Editing a two-helix minibinder against Lct51

The target is Lct51, a protein from Actinomycetes.

Target sequence: MAFTSTIRGMFQRPRARSESMTSTAEANKAVILRLYEEAVNRAEFEVADEITAPDAVMHNALYSGRTGPEVIKSTWESLHESFSDLRFEIEGIVADGDSVAVRGVTTGRHTGTFRGHAPTGRSVSQRAHVFYGLKGGRITEVWPLVDHMGLQQQITGA

Starting minibinder: SKEERKKEAMKYIEKTFEKYYEFYKKQYLKNGNNDPELFEQEFSKAAQEFAYEAFELLEALDQ

Modelled complex:
């Protein structure tokens, strides 16, 4: 049973009633765009301190028990240490109210140690789908669906 | 409107992801497993179609 069959059936008959959420959604989208352009792509990790709530939660077992901007900063700091020319390219971004959804691809070259693996020099790409919850213009929750296995396979040759 | 359907879709997708993630994590841990890297690899693979279809829906509603 796939996760996805339920989504298609649920939205066959939608109902509509809102018009006021666009300005909040656009502001939240701008926050997430700033995250990727400045914090991630320019390696200006202190931007995460400005745009992330102190109690923000990363819903990812790799970061269990950690909260706040650290959950974002350590992710991208680690990737920048392991991969040169690191860049996240947004392929789609959708905002509604206090939510922003992003799909995109991280690219780079494996020039540093990554999860115990010595550098291979290989160019890599890793697809991600990430859902952000925000409050007061700051990130409070992150639900990442990141192709961890695909990246591992690229650096090990499997 | 498309705006209301987008709002409903976004909420549903977020709640569905959270529900299944927490359920599978609890089952993984209950079975004596404690390898978070392996869990994340297995879960993200299992959820790949969910991610693609969620964004297909959201992007269609965002136009």
């Amino acid at each position: 049973m796939a996760f996805t069959s339920t989504i298609r059936g649920m939205f066959q008959r939608p109902r509509a009633r809102s018009e006021s959420m666009t300005s909040t959604a656009e502001a939240n989208k701008a926050v997430i765009l700033r995250l990727y352009e400045e914090a991630v792509n320019r390696a200006e990790f202190e931007v995460a301190d400005e745009i992330t709530a102190p109690d923000a939660v990363m819903h990812n077992a790799l970061y269990s028990g950690r909260t706040g901007p650290e959950v974002i900063k350590s992710t991208w700091e680690s990737l920048h240490e392991s991969f040169s020319d690191l860049r996240f390219e947004i392929e789609g971004i959708v905002a509604d109210g206090d939510s922003v959804a992003v799909r995109g691809v991280t690219t780079g070259r494996h020039t540093g140690t990554f999860r115990g693996h010595a550098p291979t020099g290989r160019s890599v790409s890793q697809r991600a789908h990430v859902f952000y919850g925000l409050k007061g213009g700051r990130i409070t929750e992150v639900w990442p669906l990141v192709d961890h296995m695909g990246l591992q396979q690229q650096i090990t040759g499997a | 409107s498309k705006e209301e359907r987008k709002k409903e879709a976004m909420k549903y997708i977020e709640k569905t992801f959270e529900k299944y993630y927490e359920f599978y994590k609890k089952q993984y841990l209950k079975n004596g497993n404690n390898d978070p890297e392996l869990f994340e690899q297995e879960f993200s693979k299992a959820a790949q179609e969910f991610a693609y279809e969620a964004f297909e829906l959201l992007e269609a509603l965002d136009q």

Every structure and every outcome below was computed, not measured, so the predicted effects on binding may be mistaken.

The first design carried E18Q/F39R, one substitution in each of the binder's two helices. It was inferior by the score to the starting design, and neither change was kept. E18, in helix 1, had only grazed the target's W143, and glutamine made a fuller contact there. F39, in helix 2, had rested against the target's A61, and arginine found no lasting partner. The binder also settled differently on the target, and K6 lost its hydrogen bond to the backbone of the target's A95. The lost contacts may explain the result, but the two substitutions can't be separated.

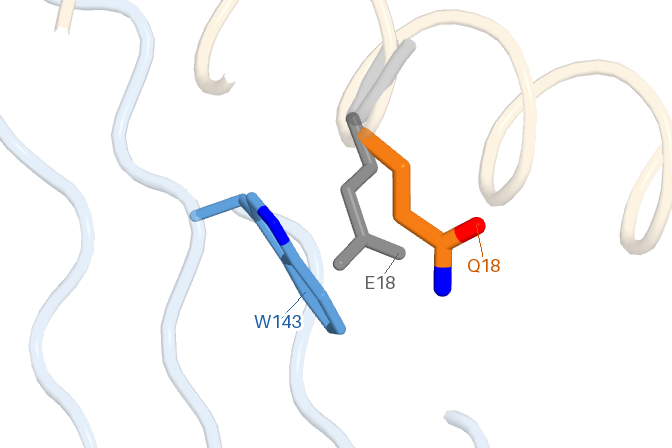
Close-up of E18Q beside the target's W143, with the old side chain in gray, the new one in orange and the target in blue. Throughout, dashed lines are the polar contacts of just the one model drawn; the discussion ignores those that don't recur across predictions.

Next came R5D/Y52I, again one change per helix. The predicted effect was positive, and both substitutions were carried forward into the working design. At position 5, near the start of helix 1, aspartate made a fuller contact with the target's F11 than arginine had. At position 52, in helix 2, tyrosine had lain against the target's R127 and H129, while isoleucine only brushed H129. Several neighboring contacts disappeared too, including one between L57 and F11. The contacts therefore don't explain the gain, and it can't be assigned to either substitution.

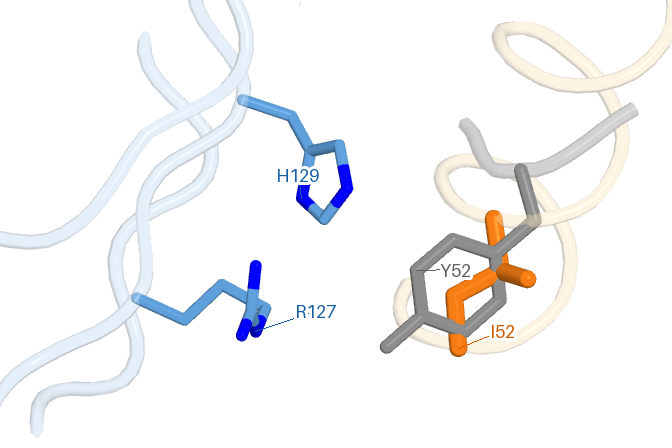
Close-up of Y52I, with the target's R127 and H129.

Q41L followed, a single change in helix 2. It was expected to hurt binding, so glutamine stayed. Q41 sat against the target's H148 and M149, and leucine kept both contacts while adding Q152. Losses appeared elsewhere: K6 gave up its hydrogen bond to the backbone of A95, F17 its contact with F131, and E37 its contact with R115. Nothing at position 41 itself accounts for the drop, which may come from those more distant changes.

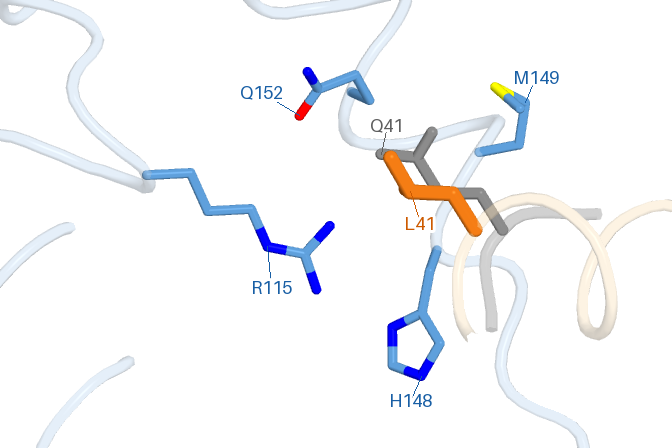
Close-up of Q41L, with the target's R115, H148, M149 and Q152.

The next design combined I13V/F55Y, trimming a side chain in helix 1 and adding a hydroxyl in helix 2. The predicted effect was strongly negative, and the working design was left alone. V13 still touched the target's F131, as isoleucine had. F55 had been surrounded by A101, V102, R103, H129 and F131. Tyrosine kept most of these and gained a hydrogen bond to the backbone of V130, but lost F131. The binder shifted as well, and E14 lost its hydrogen bond to S99. One possible reason is that a polar hydroxyl suits this largely greasy pocket poorly, though the pair was never split.

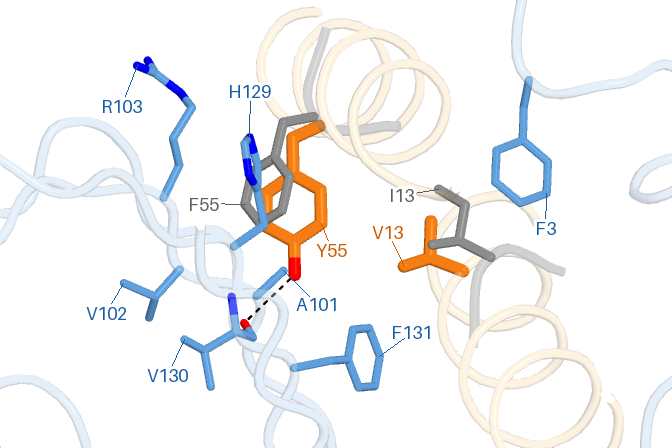
Close-up of F55Y and I13V, with the target's F3, A101, V102, R103, H129, V130 and F131.

Y21G removed a whole side chain from helix 1. By the score it was far inferior to the working design, so the tyrosine remained. Y21 had rested on the target's H59 and W143 and formed a hydrogen bond to the backbone of A61. Glycine, with no side chain to offer, kept no steady contact with the target. Losing all of that at once is a likely reason for the large drop.

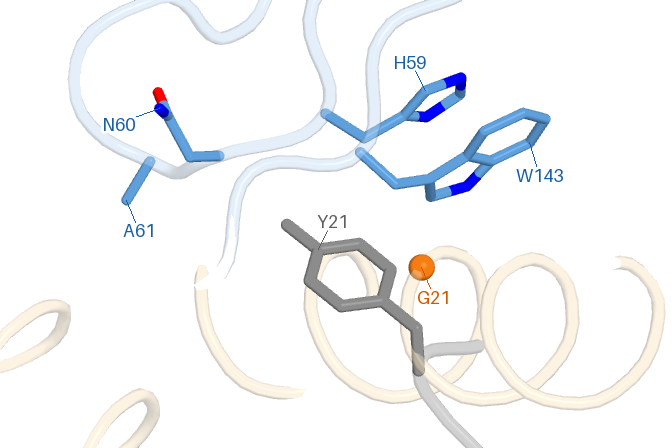
Close-up of Y21G, with the target's H59, N60, A61 and W143.

E59Q, near the end of helix 2, exchanged a charged side chain for a neutral one of similar size. It was predicted to be worse, and was not kept. E59 had formed a salt bridge with the target's R103. Glutamine only skimmed R103 and its neighbors E91, G92 and V94. Because the two side chains are so alike in size, the missing negative charge is the probable cause, although F55 also lost its contact with F131.

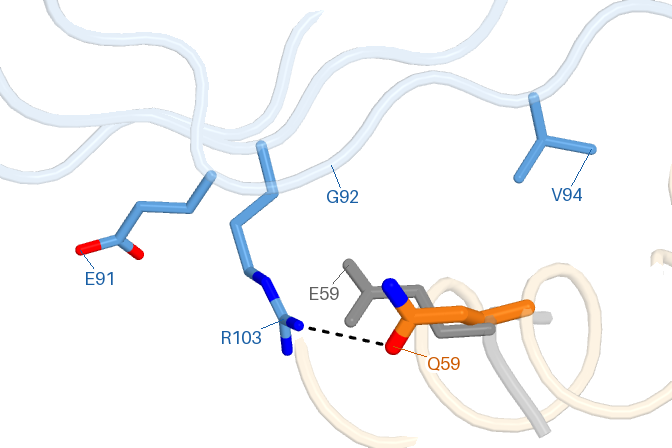
Close-up of E59Q, with the target's E91, G92, V94 and R103.

Y21L returned to helix 1, this time replacing the tyrosine with a smaller greasy side chain. The score placed it far below the working design, and Y21 was retained. Leucine still touched the target's H59 but lost W143 and the hydrogen bond to the backbone of A61. K7, further up the helix, also lost its contact with D96. In this version of the binder, leucine seemingly could not replace what the larger, partly polar tyrosine provided.

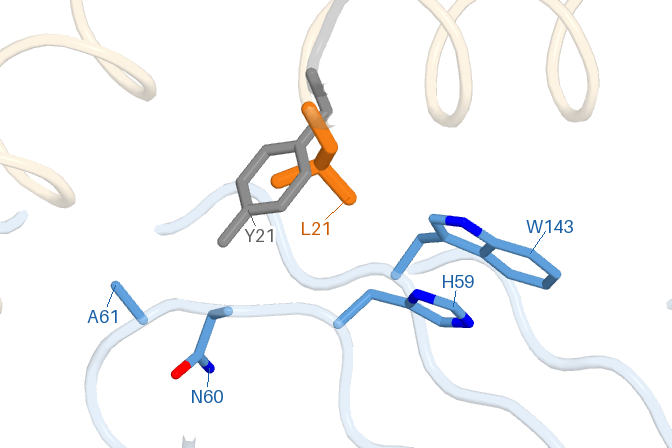
Close-up of Y21L, with the target's H59, N60, A61 and W143.

E18A/E37K removed one negative charge from helix 1 and reversed another at the start of helix 2. The pair was expected to hurt badly, and neither substitution went forward. A18 still touched the target's W143. E37 had paired with R115 in a salt bridge, whereas lysine moved to L62. Lysine and arginine are both positive, so the lost attraction at position 37 may have contributed. The design tested both changes together, however, and cannot say how much each one cost.

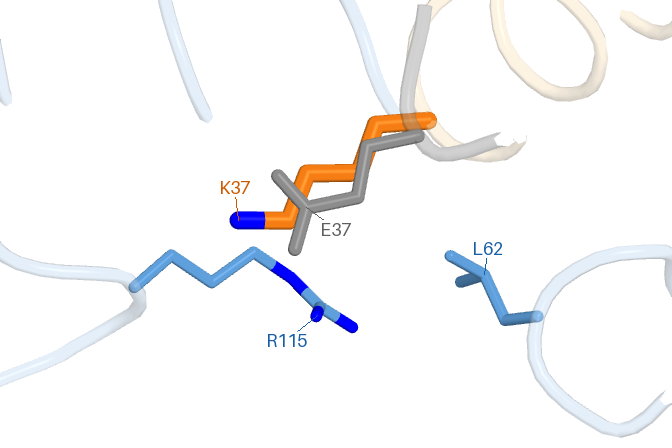
Close-up of E37K, with the target's L62 and R115.

E18D kept the negative charge in helix 1 but shortened the side chain. It was inferior by the score, and the glutamate stayed. E18 had lain against the target's W143, while aspartate made a hydrogen bond to it. Other contacts appeared too, from E14 to W143 and from E40 to L62. On paper this looks no poorer than before, so the contacts leave the result unexplained.

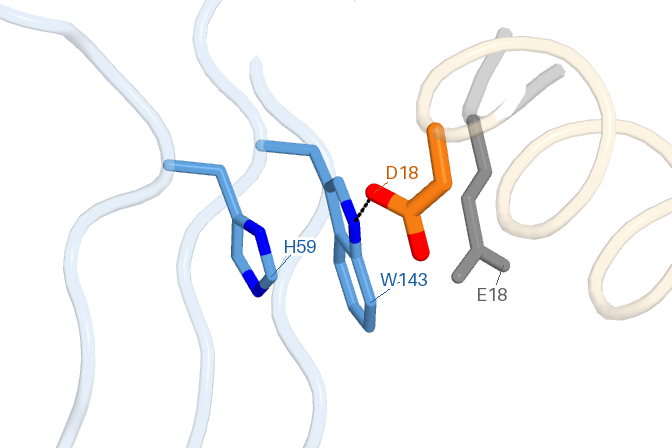
Close-up of E18D, with the target's H59 and W143.

A51Q put a longer, polar side chain on helix 2. The predicted effect was negative, and the alanine was kept. A51 had touched the target's H129, and glutamine touched both H129 and L145. D5 even gained a salt bridge with R15, but F17 lost its contact with F131. A plausible reading is that the added bulk disturbed the fit nearby, outweighing the extra contacts.

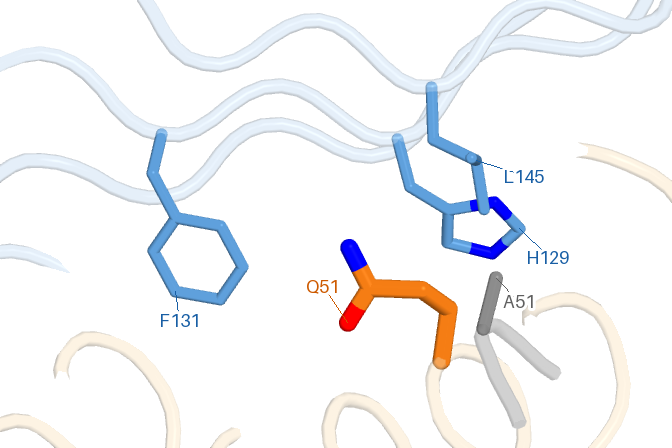
Close-up of A51Q, with the target's H129, F131 and L145.

E14I replaced a charged side chain in helix 1 with a greasy one. It was superior by the score, and I14 joined D5 and I52 in the working design. E14 had formed a hydrogen bond to the target's S99. Isoleucine gave that up and settled against F131 and W143 instead. The binder shifted, M10 gained contact with F131, and K7 formed a salt bridge with D98. The likely benefit is a greasy side chain facing two aromatic ones, where a charge had gained little from them.

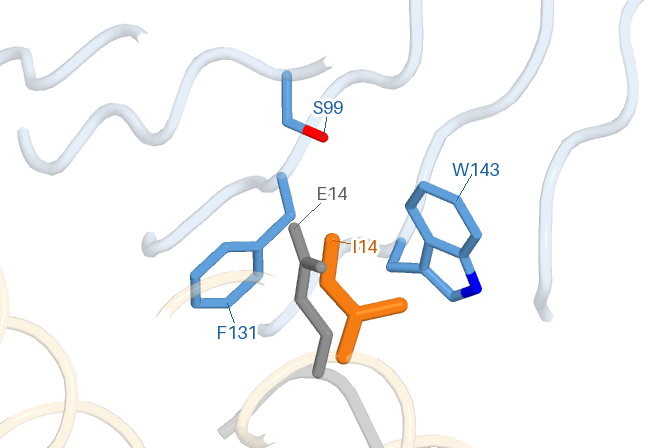
Close-up of E14I, with the target's S99, F131 and W143.

M10F/K26E changed two positions in helix 1. The score barely moved, and the working design stayed as it was. M10 had touched the target's V94, S99, V100, A101 and F131. Phenylalanine kept all but F131 and added A95 and D96. K7 lost its contacts with D96 and D98, and I14 lost F131. Position 26 had no steady contact with the target before or after. Gains and losses may simply have balanced.

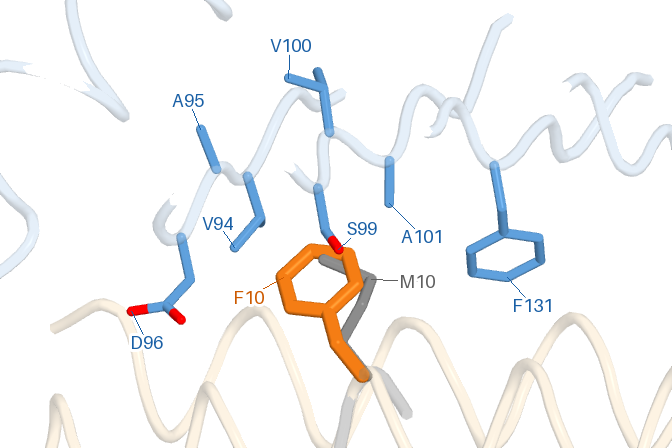
Close-up of M10F, with the target's V94, A95, D96, S99, V100, A101 and F131.

M10F/Y21F put phenylalanine at two positions in helix 1. The predicted effect was again close to neutral, so neither change was adopted. F10 covered the same set of target residues as in the previous design. In the working design, Y21 touched N60 and made a hydrogen bond to the backbone of A61. Phenylalanine kept N60 but, lacking a hydroxyl, could not make that bond. F39 gained contact with A61 and K7 lost its salt bridge with D98. In this combination, losing the hydroxyl showed no net cost.

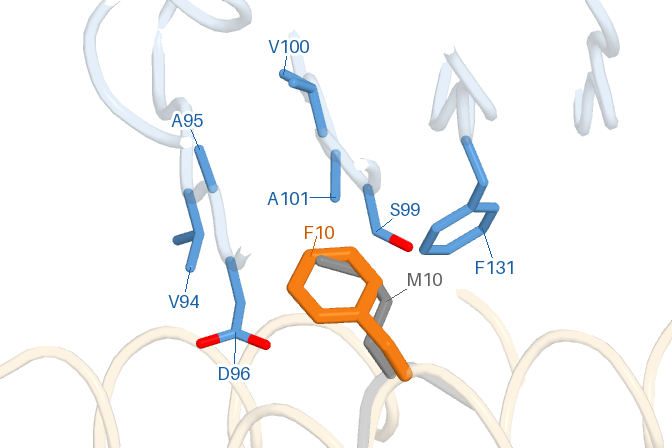
Close-up of M10F, with the target's V94, A95, D96, S99, V100, A101 and F131.

A47N placed a polar side chain in the middle of helix 2. It was rated level with the working design, and alanine was kept. A47 had sat against the target's F3 and L145, whereas asparagine only skimmed L145. M10 and Y24 also lost contacts. Alanine is small, so it may have had little to lose here.

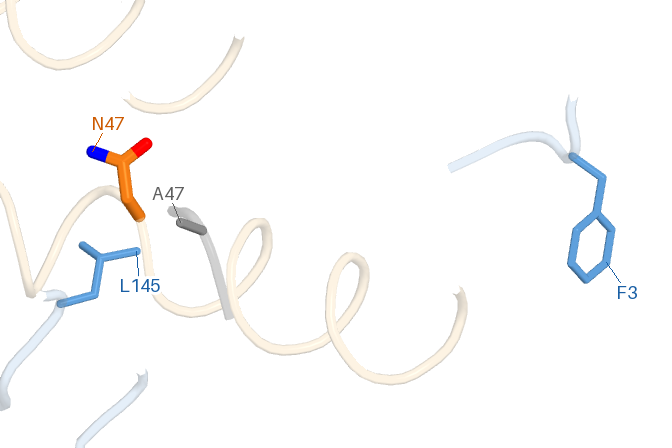
Close-up of A47N, with the target's F3 and L145.

A47P tried proline at the same position. It was expected to hurt, and was set aside. Proline held on to the target's L145 but lost F3. On helix 1, Y24 lost its contacts with F3 and M1, along with a hydrogen bond to the backbone of M1. Proline fits poorly inside a helix, which is the probable reason for the drop.

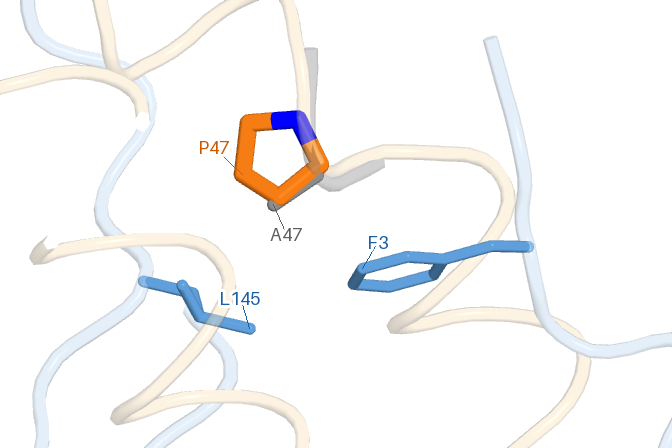
Close-up of A47P, with the target's F3 and L145.

Q41L/E56D changed two positions in helix 2. By the score it matched the working design, so nothing was carried over. L41 touched the target's H148, M149 and Q152, just as glutamine had. E56 had no steady contact, while the shorter aspartate formed a salt bridge with R103. Against that, K7 lost its salt bridge with D98 and M10 its contact with V94. The new charge pair may have been offset by those losses.

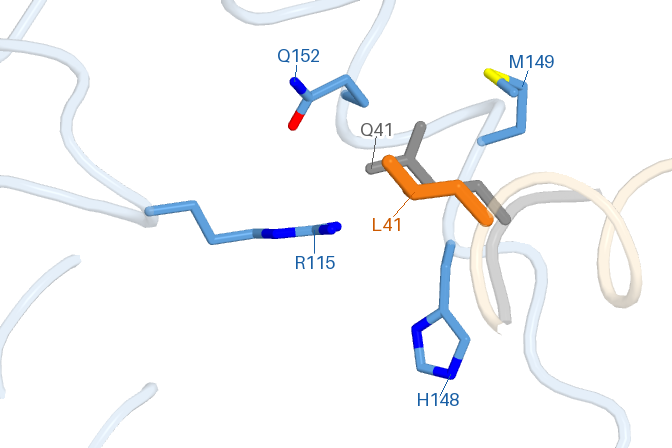
Close-up of Q41L, with the target's R115, H148, M149 and Q152.

I14L/Y21L placed leucine at two positions in helix 1. The prediction showed no clear change, and I14 and Y21 both stayed. L14 touched the target's F131 and W143 exactly as isoleucine had, as expected of two greasy side chains of equal size. L21 reached H59 and N60 but lost the hydrogen bond to the backbone of A61, while K25 gained one to the same backbone. That replacement may have softened the loss.

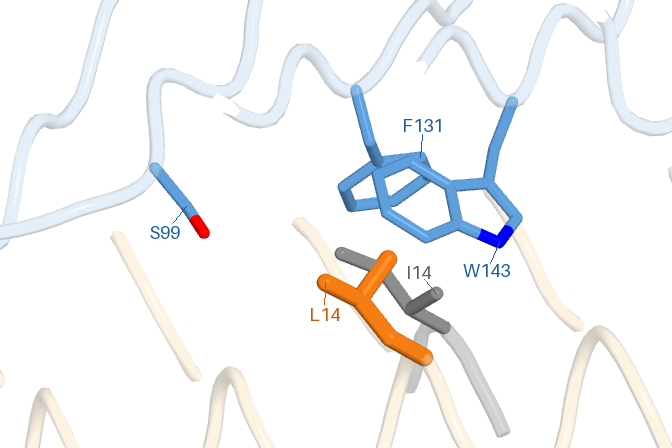
Close-up of I14L, with the target's S99, F131 and W143.

Q48I swapped a polar side chain for a greasy one in helix 2. Its predicted effect was negligible, and glutamine remained. Q48 had only grazed the target's D147, and isoleucine only grazed H129. A side chain at the rim of the contact, touching little either way, would be expected to matter little.

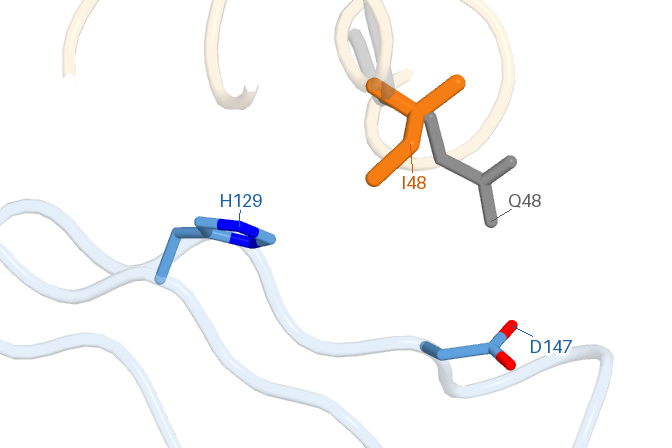
Close-up of Q48I, with the target's H129 and D147.

M10F was then made alone. The score was about the same as before, and methionine was kept. Phenylalanine again gained the target's A95 and D96 and lost F131, while K7 lost its contacts with D96 and D98. Methionine and phenylalanine are both large and greasy, which probably explains why this surface accepted either.

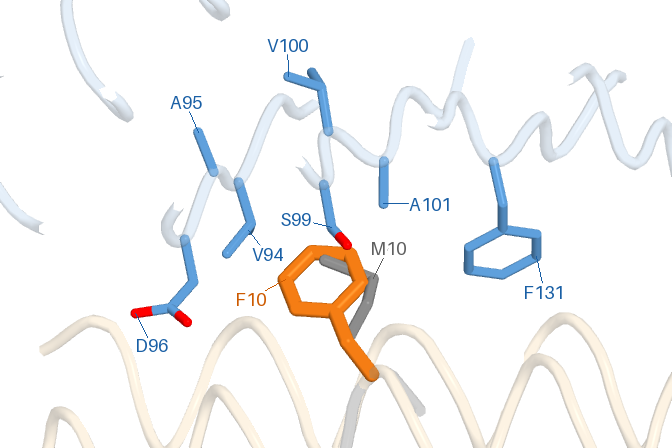
Close-up of M10F, with the target's V94, A95, D96, S99, V100, A101 and F131.

The best design overall was the one carrying R5D, Y52I and E14I. It was predicted to be better than the starting design, and its modelled interface is confident.

Final minibinder: SKEEDKKEAMKYIIKTFEKYYEFYKKQYLKNGNNDPELFEQEFSKAAQEFAIEAFELLEALDQ

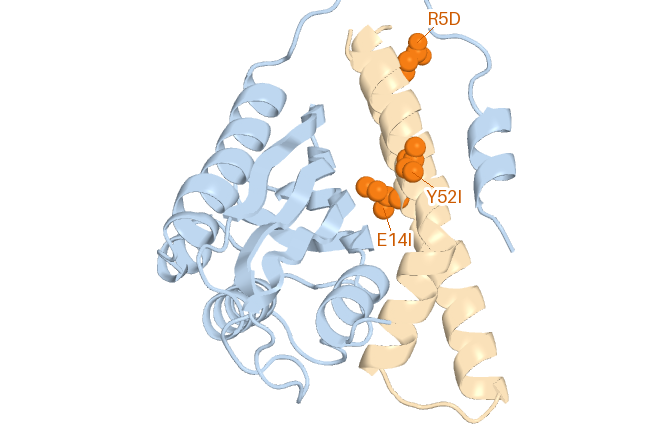
The whole final complex, with the target in pale blue, the binder in pale orange and the side chains that differ from the start as orange spheres.

What does this target want from a binder? The predictions favor a greasy face on both helices. On helix 1, M10, I13, I14 and F17 cover the target's strands around V100, F131 and W143. On helix 2, F43, A47, F50 and F55 cover F3, L145 and the strand residues near F131. Position 14 gives the clearest lesson: isoleucine was favored over glutamate, and leucine looked equivalent when tested alongside Y21L. Position 10 accepted methionine or phenylalanine.

Around that face, a few polar side chains have specific partners. E59 should keep its negative charge opposite the target's R103. In the final model, K6 and E40 reach the backbone of A95 and A61, S44 reaches that of V146 and H148, and K7 pairs with D98. None of these four was varied, so their importance is inferred from contacts alone.

Some positions call for caution. Glutamate was the best choice tried at 18, although only aspartate was tested there alone. Position 21 needed its tyrosine in the earlier design, yet tolerated phenylalanine or leucine once I14 was in place and other substitutions came along, so its needs depend on its surroundings. Q41L looked harmful alone early on and neutral later beside E56D.

The predictions advise against proline at 47, a long polar side chain at 51, and the loss of charge at 59. Tyrosine at 55 and lysine at 37 are also suspect, but each was tested only with a partner. The same doubt covers R5D and Y52I: they are favored as a pair, with no way to tell which one helps.